Interviewer: How does a binder grip a site where exposed aromatic and aliphatic side chains lie among arginines and aspartates? That is the problem posed by this PadR family transcriptional regulator from a Gemmatimonadota bacterium.

The target sequence: MGREGYLGEFEQMLLLAAMRLEDEAYGAALMQELETRVGRAVSRGSVYVTLDRLEDKGWIASEISSSRPGRGERSRRIIRVTREGVAALKKSRGALLNLWDGLEDALDAR

The starting 80-residue minibinder: SSAVLDQVLDHLDDPEGWRAFLAFKRGLSEPPSDAEIERLVELVRRSFPGVEATREQVREDRREVAALYRAAGALPPGAQ

Designer: It has to cover greasy surface without leaving buried charges unpaired. Every structure here is predicted, and every verdict on binding is computed from those structures, not measured.

Interviewer: The binder's loop residue Leu12 rests against target Arg44 and Tyr48. True or false: Leu12Phe would cost some binding.

Designer: True, predicted binding falls sharply. No reliable pose emerges, perhaps because the ring fits poorly in leucine's space. The starting design remains the template, our best so far.

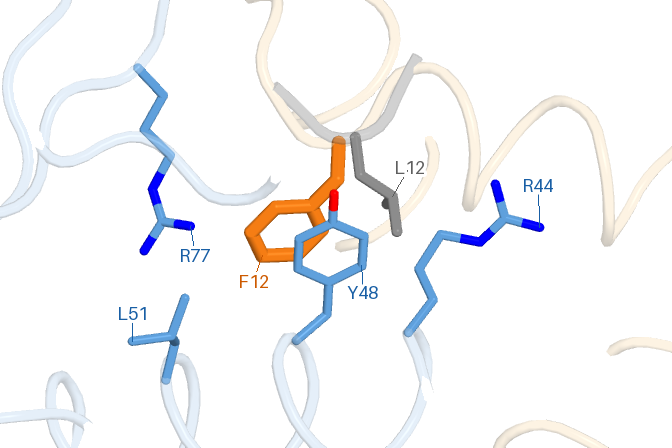
Leu12Phe, with the old side chain gray, the new one orange, and target Arg44, Tyr48, Leu51 and Arg77 blue. Here and below, any dashes link polar atoms that lie close in one sampled model; the text counts only contacts that most of the models share.

Interviewer: Gly78Tyr changes a loop residue with no lasting target contact. Which binds more tightly, variant or template?

Designer: Neither; the predictions look equivalent. The tyrosine reaches target Arg40, apparently to little benefit, so glycine stays.

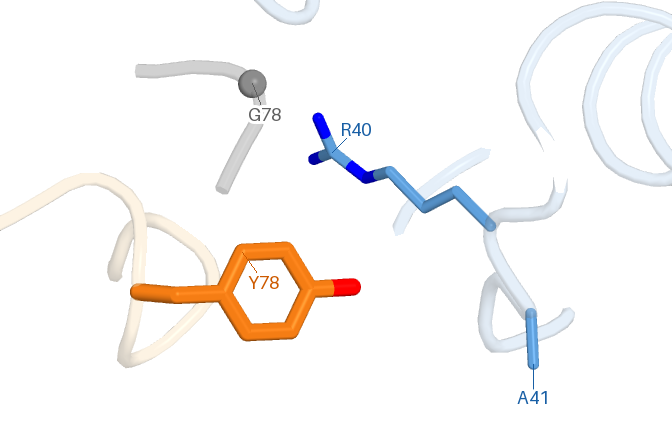
Gly78Tyr near target Arg40 and Ala41, with the old binder overlaid on the new pose.

Interviewer: Binder Asp14, in a loop, forms a salt bridge with target Arg74. Would Asp14Glu help or hurt?

Designer: Help, by prediction. Glutamate keeps the bridge and also lies against Arg74, probably thanks to its extra methylene. It joins the template.

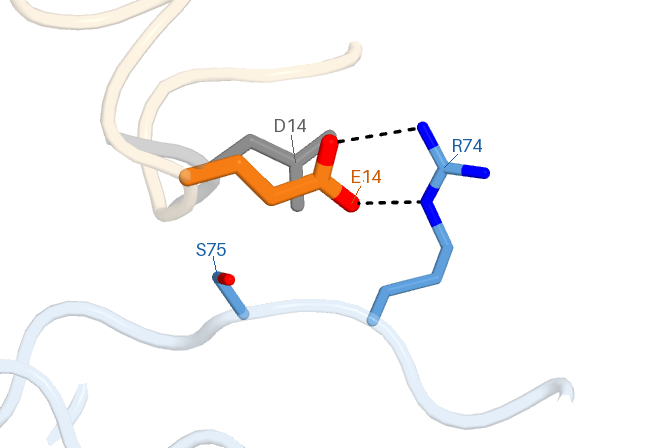
Asp14Glu beside target Arg74 and Ser75.

Interviewer: Ser29Arg+Ala67Arg alters helices 2 and 4, at positions without steady target contacts. Does it leave binding intact?

Designer: No, it impairs modelled binding. Neither arginine finds a target partner. Binder Ala74 meets target Arg53, while binder Glu14 loses its packing against target Arg74. Added positive charge may suit this arginine-rich site poorly.

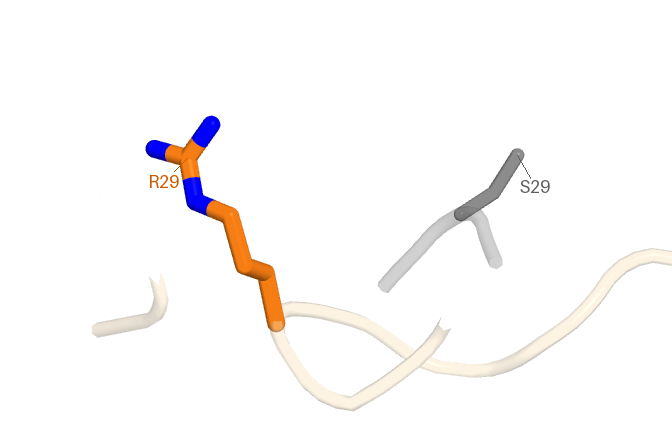
Ser29Arg, with the old binder overlaid on the new pose and no target residue nearby.

Interviewer: Binder Tyr69, in helix 4, touches target Val49 and Asp52 and hydrogen-bonds to the latter. What's Tyr69Leu likely to do?

Designer: Diminish predicted binding greatly. The complex has no dependable pose, plausibly because leucine supplies neither ring nor hydroxyl.

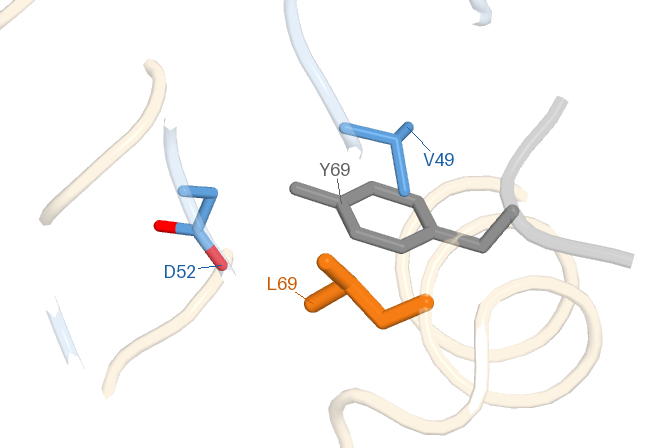
Tyr69Leu beside target Val49 and Asp52.

Interviewer: Binder Phe21 in helix 2 grazes target Val49, and binder Ala72 in helix 4 sits against it. True or false: Phe21Asn+Ala72Val would cost binding.

Designer: True, the computed loss is large, and the pose becomes uncertain. Removing the ring or crowding Val49 could be responsible; this round cannot separate them.

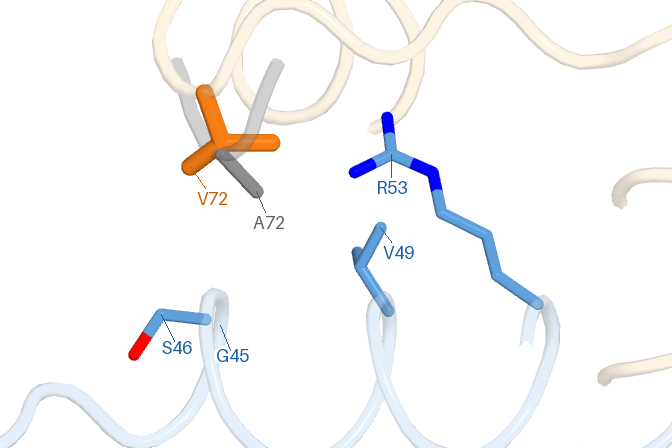
Ala72Val overlaid on the earlier pose, near target Gly45, Ser46, Val49 and Arg53.

Interviewer: Tyr69Phe revisits the tyrosine contacting target Val49 and Asp52. Does variant or template bind more tightly?

Designer: The template is expected to. Phenylalanine keeps Val49 but loses Asp52, hydrogen bond included. Since leucine fares worse still, both ring and hydroxyl seem to contribute.

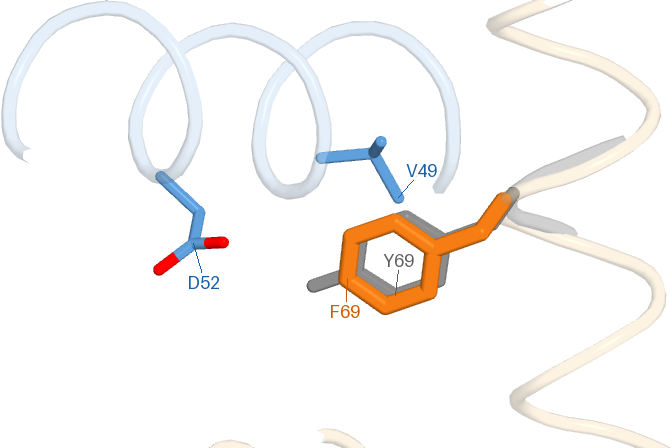
Tyr69Phe beside target Val49 and Asp52.

Interviewer: Binder Arg26, in helix 2, pairs with target Asp52, while binder Ala79, in a loop, has no steady partner. Would Arg26Tyr+Ala79Asn help or hurt?

Designer: Hurt badly, the predictions say. The tyrosine touches Asp52 and hydrogen-bonds to it and target Asp56, the asparagine stays unengaged, and binder Leu12 leaves target Arg44. Neutral hydrogen bonds may not replace a salt bridge, though neither change is isolated.

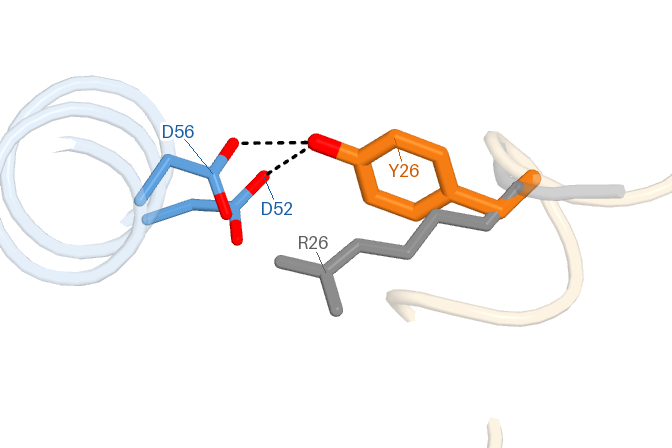
Arg26Tyr beside target Asp52 and Asp56.

Interviewer: Leu12Phe returns, now on the Glu14 template, again replacing the leucine against target Arg44 and Tyr48. Does it leave binding intact?

Designer: No, predicted binding drops. The ring touches target Gly27, Met31, Arg44 and Tyr48, but the pose shifts. Despite new contacts around Tyr48, binder Asp13 loses its hydrogen bond there, and binder Trp18 leaves target Asp52. The bulk seems to unsettle its neighbours.

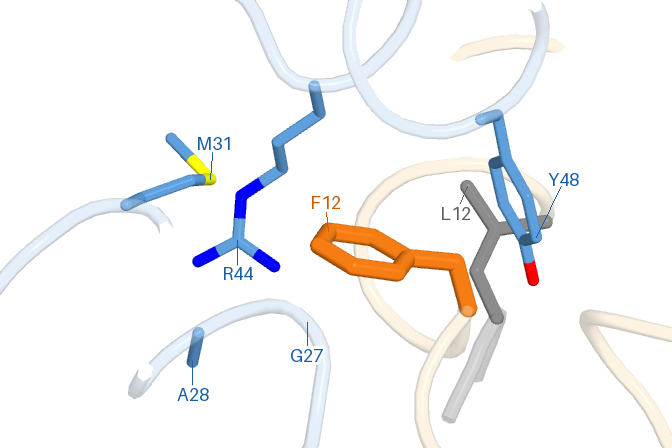
Leu12Phe among target Gly27, Ala28, Met31, Arg44 and Tyr48.

Interviewer: Pro32Glu+Asp61Ala changes a loop position and one in helix 4, neither in steady contact with the target. What's it likely to do?

Designer: Enhance computed binding, so both enter the template. Neither new residue engages the target. Binder Phe21 and Ala74 gain target Tyr48 and Arg53, respectively, while binder Leu12 and Ala72 lose target Arg44 and Val49. That exchange doesn't clearly explain the gain.

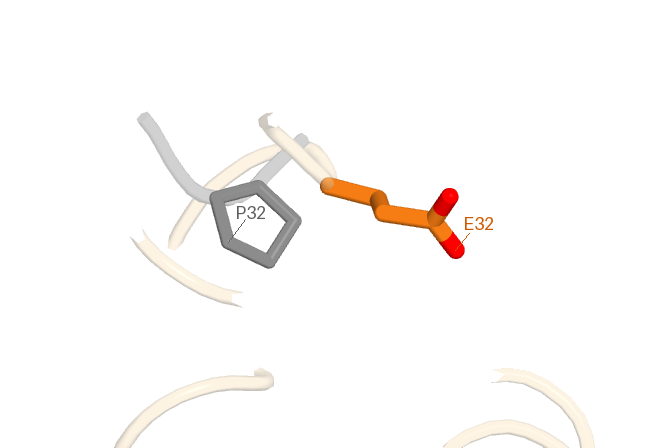
Pro32Glu, with no target residue close enough to draw.

Interviewer: Binder Glu14 lies along target Arg74 and pairs with its charge. True or false: Glu14Val would cost binding.

Designer: True, in the model. Valine still touches Arg74 but cannot form the salt bridge, and binder Asp13 loses packing against target Tyr48. The charge probably matters.

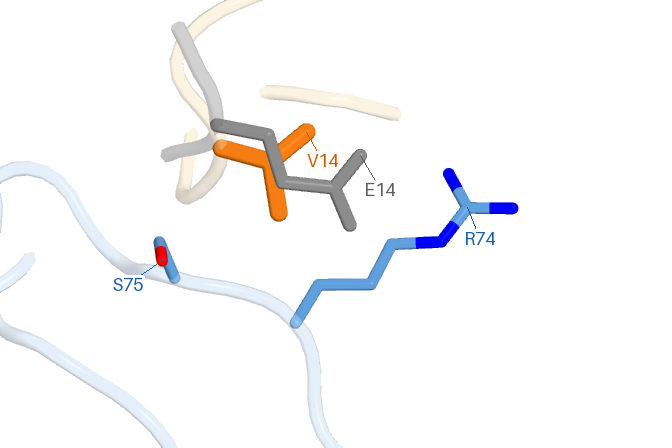
Glu14Val beside target Arg74 and Ser75.

Interviewer: Binder Leu22, in helix 2, only brushes target Asp52. Which binds more tightly, Leu22Tyr or the template?

Designer: The template, by a wide predicted margin. The tyrosine makes no lasting contact. Binder Lys25 reaches Asp52, but binder Trp18 loses it, and binder Asp13 and Phe21 lose packing against target Tyr48. The larger ring may disturb how the helix sits.

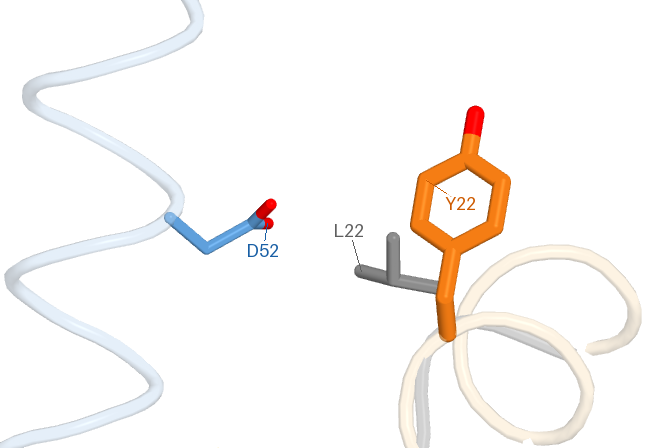
Leu22Tyr near target Asp52.

Interviewer: The binder's loop residue Leu9 leans on target Arg44. Would Leu9Asp help or hurt?

Designer: It is predicted to help, and joins the template. Binder Asp9 and Leu5 make backbone hydrogen bonds with Arg44, although binder Asp10 loses its salt bridge there. Binder Leu68 gains target Ser46 and Val49. A smaller, acidic residue may let this region settle better beside the arginine.

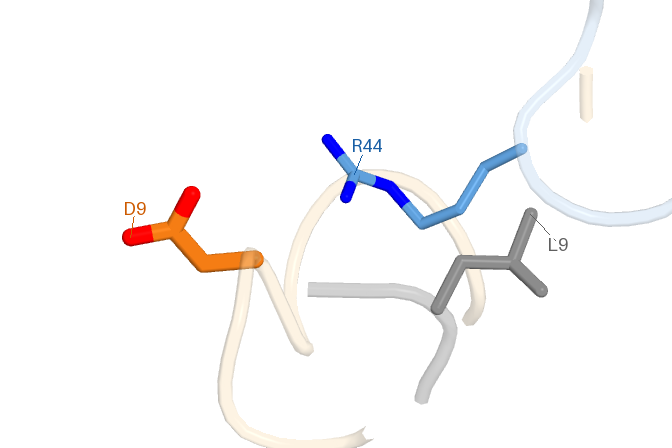
Leu9Asp beside target Arg44, with the old binder overlaid on the new pose.

Interviewer: Binder Glu60, in helix 4, has no regular target contact. Does Glu60Ile leave binding intact?

Designer: Yes, predicted binding is essentially untouched, presumably because isoleucine doesn't engage the target either. The template keeps glutamate.

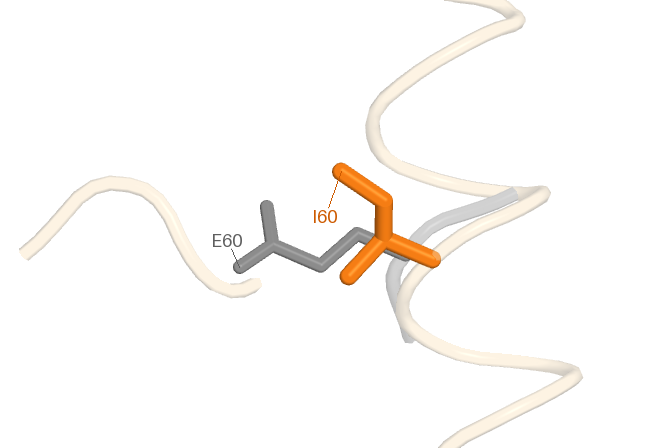
Glu60Ile, with no target residue nearby.

Interviewer: Binder Trp18, in helix 2, nestles against target Tyr48, Asp52 and Arg77. What's Trp18Gln likely to do?

Designer: Diminish modelled binding severely. Glutamine keeps Tyr48 and Arg77 but misses Asp52, and binder Leu5 and Asp13 lose their hydrogen bonds to target Arg44 and Tyr48. The broad indole probably braces the surrounding interface.

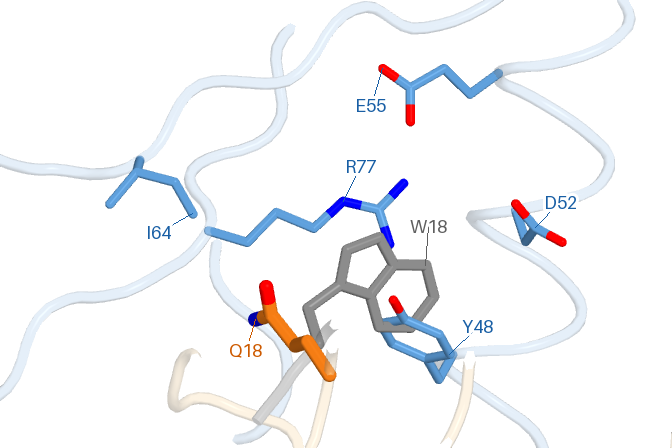
Trp18Gln among target Tyr48, Asp52, Glu55, Ile64 and Arg77.

Interviewer: Binder Ala20, also in helix 2, lacks a steady target partner. True or false: Ala20Gly would cost binding.

Designer: False; computed binding is retained. Glycine makes no contact either, so the methyl seems dispensable, but with no gain alanine stays.

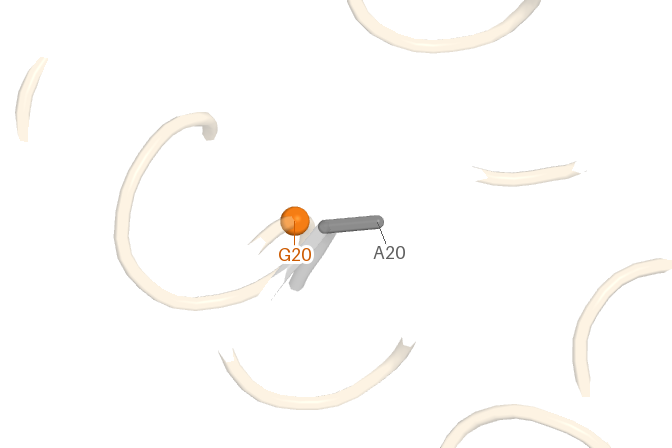
Ala20Gly, with no target residue close enough to draw.

Interviewer: Binder Phe21 now rests on target Tyr48. Which binds more tightly, Phe21Tyr or the template?

Designer: The template, by far, in the predictions. The tyrosine only skims target Tyr48 and Val49. At target Arg44, binder Leu5 loses its hydrogen bond while binder Asp10 regains its bridge. This spot may tolerate polarity poorly, which also fits the earlier round containing asparagine.

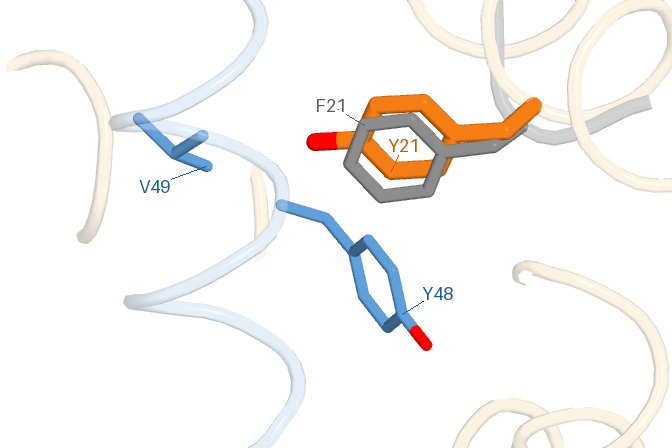
Phe21Tyr beside target Tyr48 and Val49.

Interviewer: Binder Asp9 has a backbone hydrogen bond with target Arg44, while binder Val41, in helix 3, has no stable target contact. Would Asp9Leu+Val41Tyr help or hurt?

Designer: Hurt, with a large predicted loss. Leucine leans on Arg44 again and binder Asp10 pairs with it, but binder Leu5 loses its bond there and binder Leu68 leaves target Ser46. Undoing Leu9Asp probably explains part. The tyrosine makes no target contact, and its share is unknown.

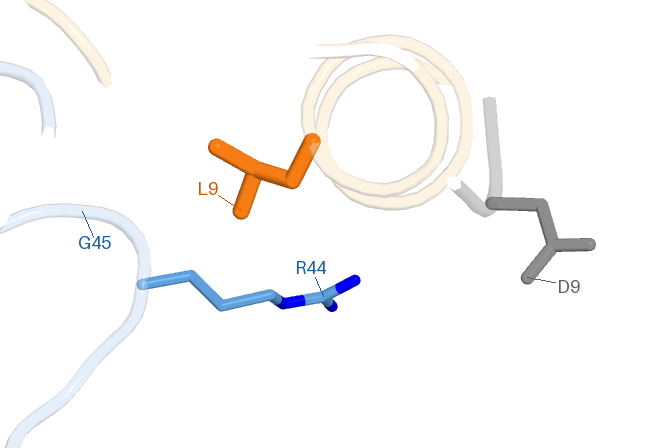
Asp9Leu near target Arg44 and Gly45, with the old binder overlaid on the new pose.

Interviewer: Which design comes out best?

Designer: Leu9Asp+Asp14Glu+Pro32Glu+Asp61Ala, with a confidently modelled interface and far better predicted binding than the start.

Its sequence: SSAVLDQVDDHLDEPEGWRAFLAFKRGLSEPESDAEIERLVELVRRSFPGVEATREQVREARREVAALYRAAGALPPGAQ

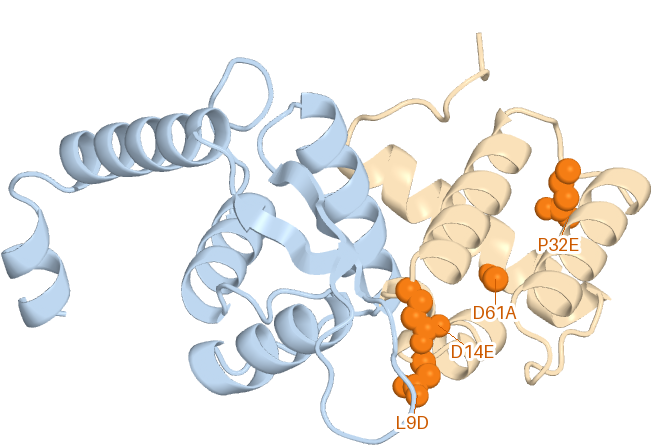
The final complex, with the target pale blue, the binder pale orange and the changed side chains as orange spheres.

Interviewer: So what does this target want from a binder?

Designer: The predictions favor an acidic loop facing the target's arginines. Binder Asp9 sits by target Arg44, and binder Asp10 and Glu14 pair with target Arg76 and Arg74. Binder Asp13, never varied, hydrogen-bonds to target Gly27, Ala28, Tyr48 and Arg77.

Along the target helix bearing Tyr48, Val49 and Asp52, they favor particular binder aromatics: broad Trp18, nonpolar Phe21, and Tyr69 with its hydroxyl. Binder Leu68 adds aliphatic packing. A positive partner for target Asp52 also seems useful, supplied by binder Arg26 at the start and Lys25 in the final design.

They disfavor rings in place of binder Leu12 or Leu22, losing the charge at binder position 14, and possibly adding arginines outside the interface. Extra contacts offer little when they displace those around target Tyr48 and Asp52.